# Replacements in a nanobody against a Legionella PepSY domain

The starting design is a nanobody that sits across a helix and strands of its target, a PepSY domain-containing protein from Legionella.

Target: MNPNTGDFINTNLKTTKYPISMLEAAQRIEDADYHTIFKIEAHGSQYEAKALGKEDKKIKLRIDANSGKIYILE

Starting nanobody: QVQLQESGGGTVQPGGSLKLSCSAAPEIFGSILTMGWFRQAPGQEREFVAGITRSRGSTYYADSVKGRFTISRDNAMNAVYLQMNSVKAEDTAVYYCAALLPRYSSGYETFDYYWGQGTQVTVSS

Predicted complex (target, then binder):
Amino acid sequence: MNPNTGDFINTNLKTTKYPISMLEAAQRIEDADYHTIFKIEAHGSQYEAKALGKEDKKIKLRIDANSGKIYILE
Amino acid sequence: QVQLQESGGGTVQPGGSLKLSCSAAPEIFGSILTMGWFRQAPGQEREFVAGITRSRGSTYYADSVKGRFTISRDNAMNAVYLQMNSVKAEDTAVYYCAALLPRYSSGYETFDYYWGQGTQVTVSS
């Protein structure tokens, strides 16, 4: 391991091109009182997620990878 | 290869208690975003029971189990537990551990649920 190269070790789970990582997007979804994320995918500068919302109803969400804003997709 | 190992199922009398466990290898456990429990009774769809988040430890429960079941996470044991108290006949089901894990394939970043094998809980007199 060469710490001077700055290369990531065991960090393939956090690679991102945008200010909001997929991990951070998941955290923002949970902070907004959605839970039990079934899936989250990157689609360019957006994340699309399936989760449970109020009364445990399934809901689809979009999260902007630049701003972190959450949009409901119905 | 993802391996979630469930244990603790069995037969219990109404009003009784059971504790279910779900564990994973240490290298997998650290990558889990959320873990949870679902259940499936014969002829029914798999339904959410309880979930716990990685970073904040926030817990979520289906209305049918609130106040009776408690989910907890033990990072030292690489495990998540479901404490089932005051069990009822309608709690009879196969209980599945599920974990949200990153999945990479060519050009795609995805987090998907992975399921354990299931453990039977039977509530009977």

Numbering runs sequentially along each chain. The nanobody's CDR3 pairs backbones with target I40 and A42, CDR1 and CDR2 meet the helix at target L23, E30 and D31, and framework F48 covers target H35 and T36.

All structures and outcomes here are computed, and none has been tested experimentally. Each mutant is built on and compared with the template, the best design so far.

## S55D and R56K

What do these CDR2 replacements do? Predicted binding is reduced, and no reliable placement emerges. R56 forms a salt bridge with target D31 in the template; lysine may reproduce it poorly, or the new aspartate may be repelled by the acidic helix.

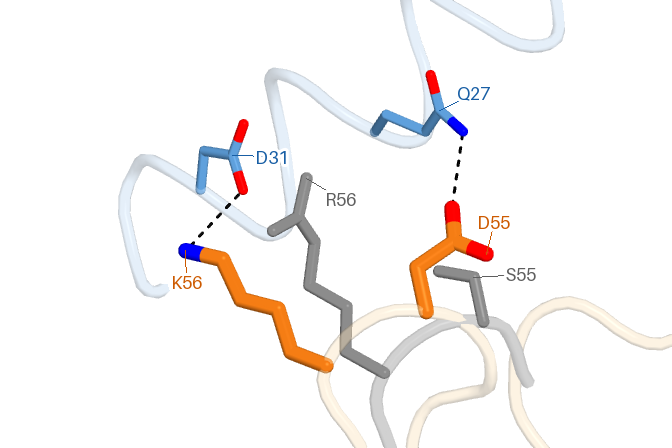
S55D and R56K near target Q27 and D31, with old side chains gray, new ones orange and target residues blue. These views use one predicted model apiece and draw its polar contacts as dashes; a bond that most other predictions lack is treated as absent in the text.

## T53N and T110S

How does this pair fare? The modelled interaction gets stronger, making this the template. N53 keeps threonine's contact with target E30, adds H35, and hydrogen-bonds to the target's Y34 backbone. The smaller S110 leaves target K39, which gains a salt bridge with binder D112. Either replacement could be responsible.

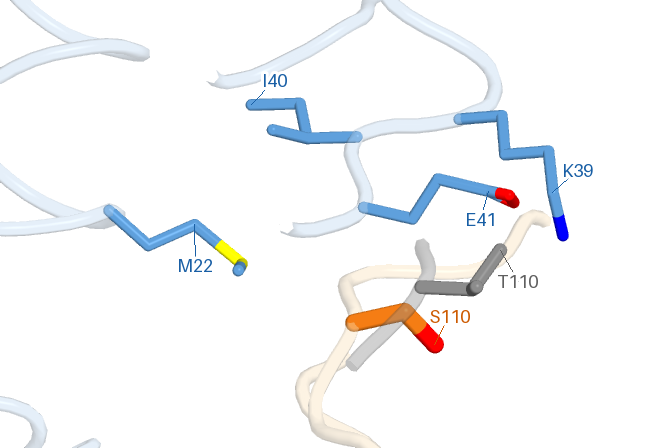
T110S beside target M22, K39, I40 and E41.

## R56P and F111Y

What follows from proline in CDR2 and tyrosine in CDR3? Predicted binding is essentially unchanged, so the template stays. R56 only grazes target D31 here, so proline perhaps costs little. Y111 retains the backbone bond to target I40 and contact with M22, but loses packing against L13 and I40.

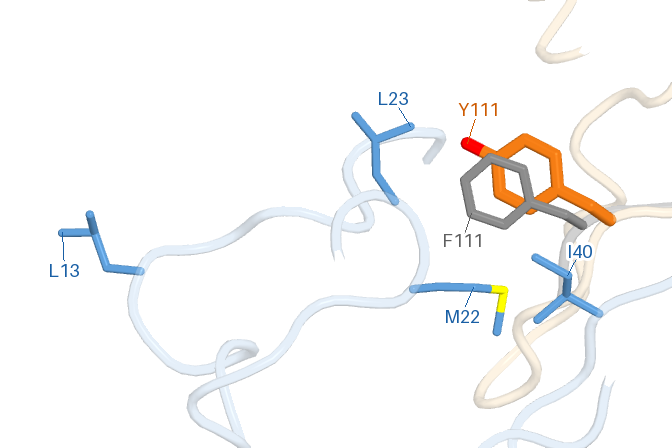
F111Y among target L13, M22, L23 and I40.

## S31Q and Y60L

Where do these replacements leave the design? It comes out far behind in the prediction, without a trustworthy pose. Binder S31 has no steady partner, whereas Y60 hydrogen-bonds to target D33 and rests against H35. Leucine lacks both ring and hydroxyl, a plausible cause.

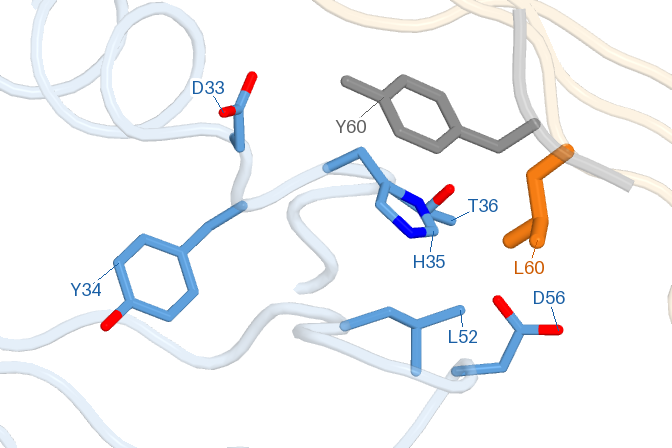
Y60L near target D33, H35 and T36.

## R54K, Y60Q and Y104M

What about these three together? They are computed to be strongly unfavorable, and the pose becomes uncertain. R54 binds target E30 through its backbone, which lysine shares. Suspicion therefore falls on losing the tyrosines that meet target D33, H35 and L13.

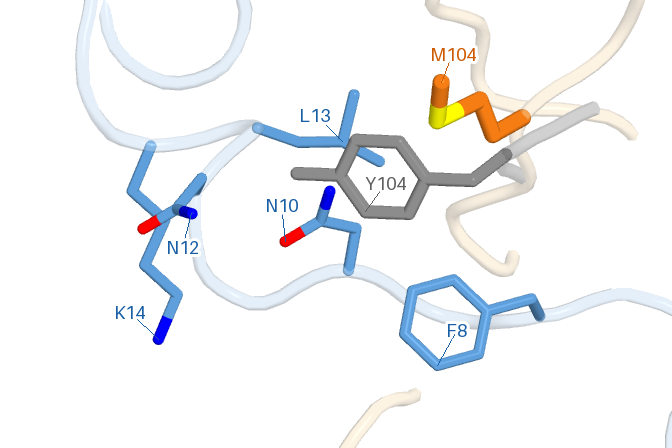
Y104M near target N12, L13 and K14.

## S31Y and Y60E

How do tyrosine at 31 and glutamate at 60 compare? Predicted binding is sharply reduced, with no dependable pose. Glutamate would put a negative charge beside target D33, formerly Y60's hydrogen-bond partner, though the bulk of Y31 could also interfere.

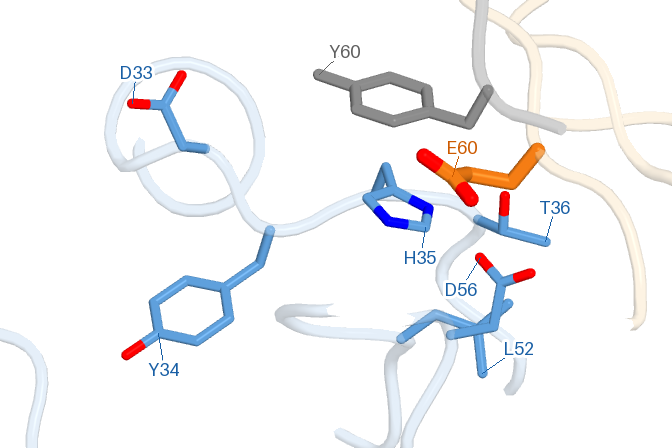
Y60E near target D33, H35 and D56.

## L33W and L100F

What do two larger side chains do? The modelled interaction gets weaker. W33 extends from target L23 to A26, Q27 and E30, and F100 spreads from target I37 through I40. Yet the D112 salt bridge disappears, as do the contacts of binder T34 and Y113 with target I37. The rings may displace useful neighbors.

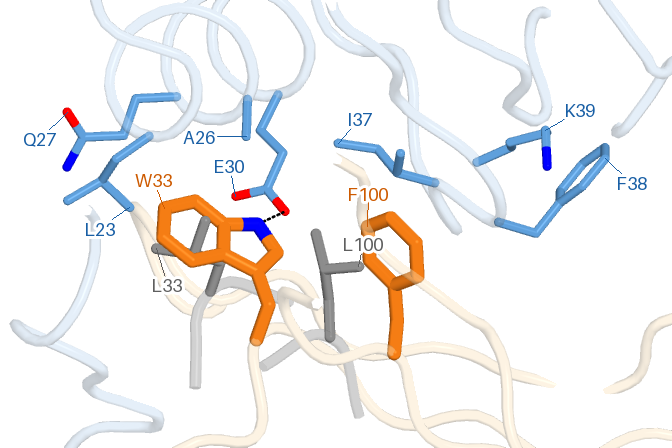
L33W and L100F against target L23, E30, I37 and F38.

## Y104N and S110T

What is the effect of this CDR3 pair? It is predicted to be very harmful, leaving the placement unresolved. Threonine merely restores the starting residue beside target E41, so losing Y104's ring against target L13 seems the likelier cause.

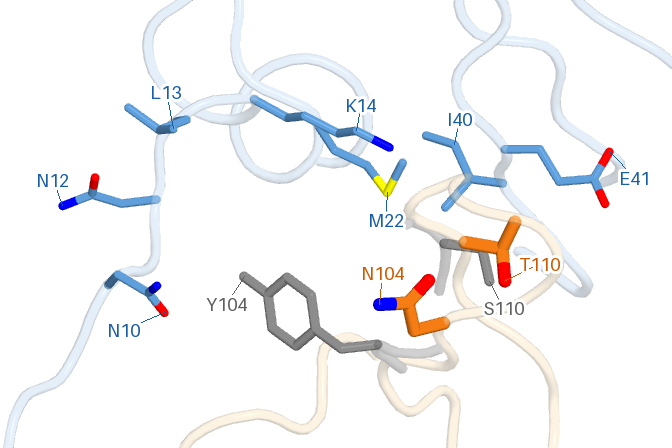
Y104N and S110T near target L13 and E41.

## Y104S and Y113P

And serine and proline for these tyrosines? The mutant comes out behind in the prediction, with no convincing pose. Serine is probably too short to reach target L13. Y113 pairs backbones with target F38, and proline, lacking an amide hydrogen, may disrupt that pairing.

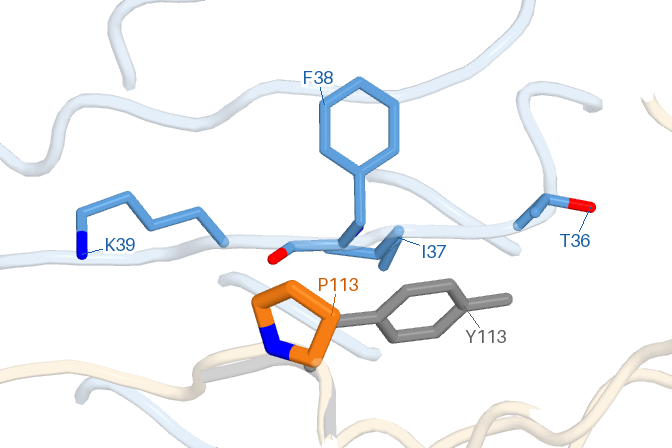
Y113P, laid onto the earlier design's pose, beside target I37 and F38.

## S55F, Y108E and Y113L

How does this trio perform? Predicted binding is improved, giving a new template with a shifted pose. F55 trades serine's side-chain hydrogen bonds to target E30 and D31 for packing along L23, A26, Q27 and E30, a helix face that seems suited to a ring. E108 gives up tyrosine's contact with target E41, while L113 preserves the backbone bond to target F38. Their separate contributions are unknown.

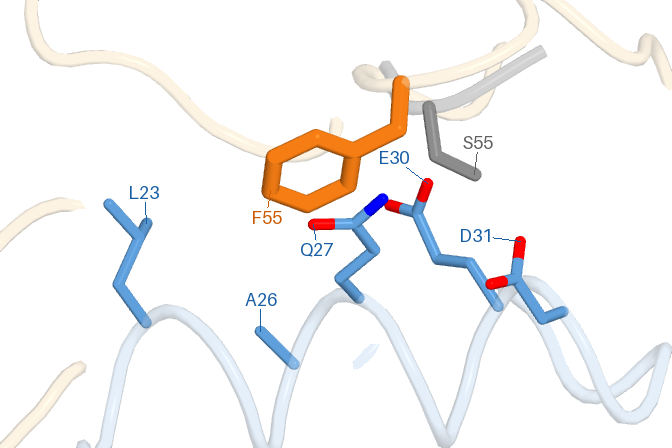
S55F along target L23, A26, Q27 and E30.

## P102L and L113R

What happens with leucine at 102 and arginine at 113? The pair is computed to be favorable and is carried forward. Unlike proline, L102 engages the target, packing against I9 and T11 and pairing backbones with I9, perhaps helped by its new amide hydrogen. R113 keeps target F38 and adds a hydrogen bond to the I37 backbone. The pose shifts, and binder G30 and S31 bond to target T11 and I9, respectively.

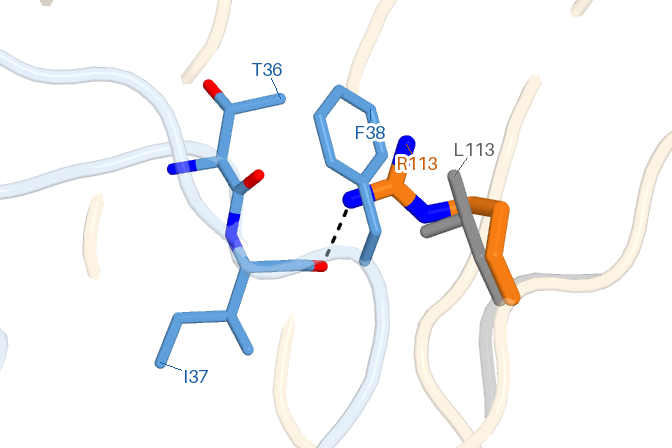
L113R beside target T36, I37 and F38, with the old binder laid onto the new pose.

## F55M, L100I and F111L

What comes of three hydrophobic swaps? The modelled interaction gets much weaker, and no pose is credible. In the template, F55 covers the target helix, L100 meets target I37 and F38, and F111 nestles among target T11, M22, L23 and I40. Shape probably matters here as well as hydrophobicity.

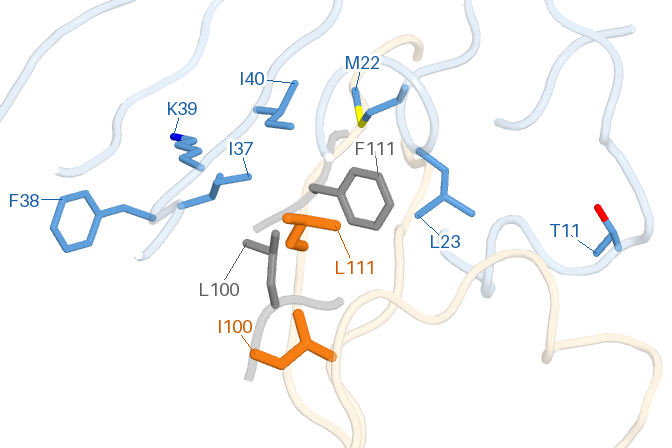
F111L and L100I near target M22, L23, I37 and I40.

## R54Y, F55Y and Y60W

How does this aromatic set fare? It falls far behind in the prediction. Positions 54 and 55 lose their hold on the target helix, including both backbone bonds to E30. W60 still touches target H35 but drops the D33 hydrogen bond, and binder N53 releases the target's Y34 backbone. CDR2 apparently cannot seat this combination.

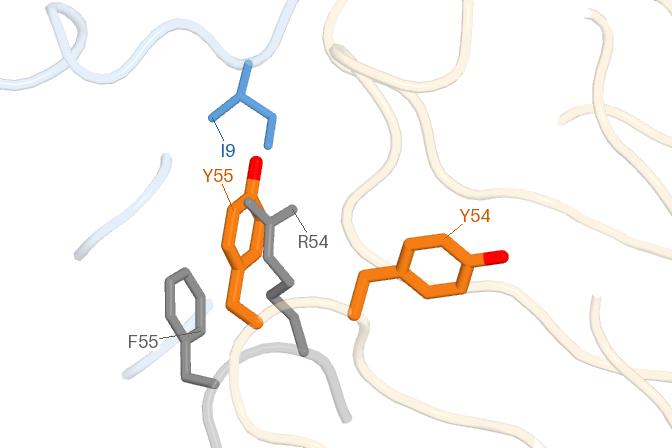
F55Y and R54Y with target I9, the old binder laid onto the new pose.

## G51S and S110R

What do these replacements bring? Predicted binding is greatly reduced. S51 gains a hydrogen bond to target T36, where glycine had no steady contact, but R110 abandons target E41 and only brushes M22. Binder D112 also loses its salt bridge. Arginine may be too bulky here, despite the nearby acid.

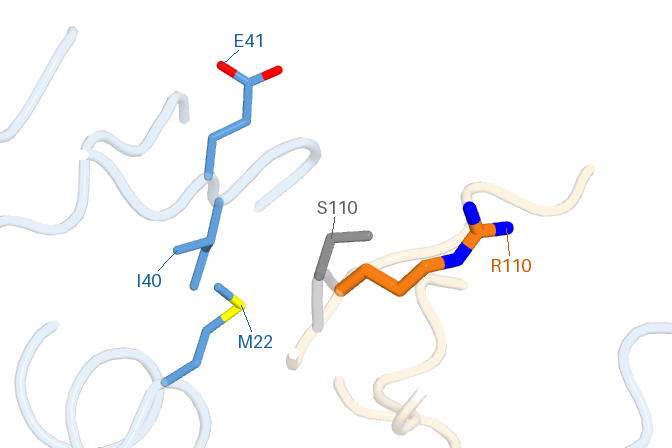
S110R near target M22, I40 and E41.

## L102F and D112Q

Where does this pair land? It comes out ahead in the prediction and becomes the template. F102 keeps leucine's contacts with target I9 and T11 and also reaches M22, plausibly filling the hydrophobic site better. Q112 exchanges the salt bridge with target K39 for a hydrogen bond to E41, so that bridge appears dispensable.

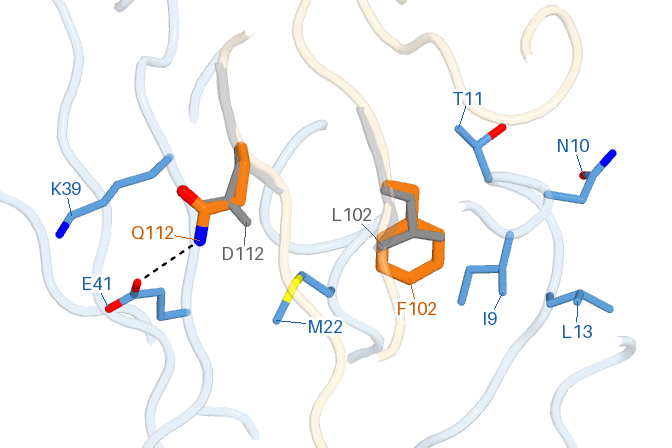
L102F and D112Q near target I9, M22, K39 and E41.

## G30L and N53T

What about leucine at 30 with threonine back at 53? Together they are predicted to be very harmful. L30 keeps glycine's backbone bond to target T11 and adds contact with N10, but T53 loses target H35 and the Y34 backbone bond. Binder F102 also leaves target M22, and binder E109 loses its bond to target T15. Either replacement could be to blame.

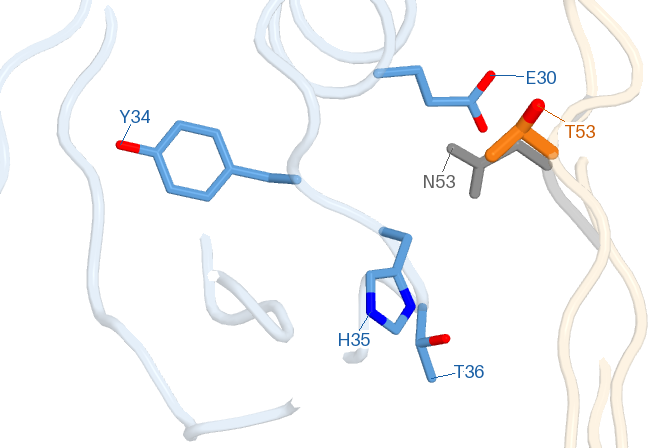
N53T beside target E30, Y34 and H35.

## What this target wants from a binder

The best design is the L102F and D112Q mutant, which also carries T53N, S55F, Y108E, T110S and Y113R. Its interface is confidently modelled, and its predicted binding is far better than at the start.

Final nanobody: QVQLQESGGGTVQPGGSLKLSCSAAPEIFGSILTMGWFRQAPGQEREFVAGINRFRGSTYYADSVKGRFTISRDNAMNAVYLQMNSVKAEDTAVYYCAALLFRYSSGEESFQRYWGQGTQVTVSS

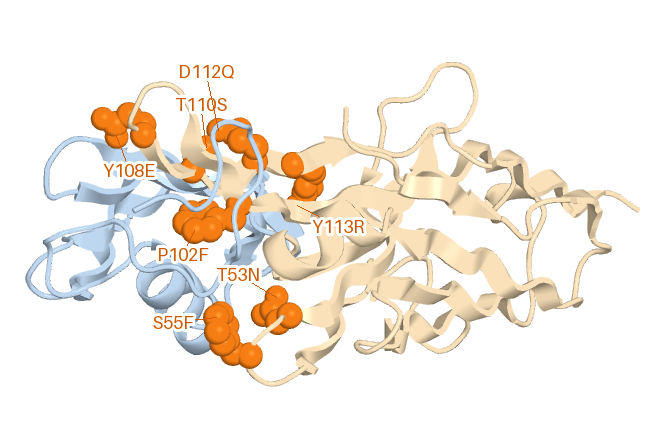
The final complex, with the target pale blue, the binder pale orange and side chains differing from the start as orange spheres.

The predictions favor a CDR3 that pairs backbones with target D7, I9, F38 and I40, with phenylalanines at 102 and 111 against target M22. They also favor leucine at 100, tyrosine at 104, a small residue at 110, glutamine at 112 and arginine at 113. In CDR2, they favor F55 on the target helix, with N53 and Y60 hydrogen-bonding to target Y34 and D33.

Because replacements came in groups, these preferences are inferences. The predictions argue against proline at backbone-pairing positions, acidic side chains near target E30, D31 and D33, and replacing binder Y60 or Y104. Added bulk is worth avoiding wherever its new contacts cost established ones.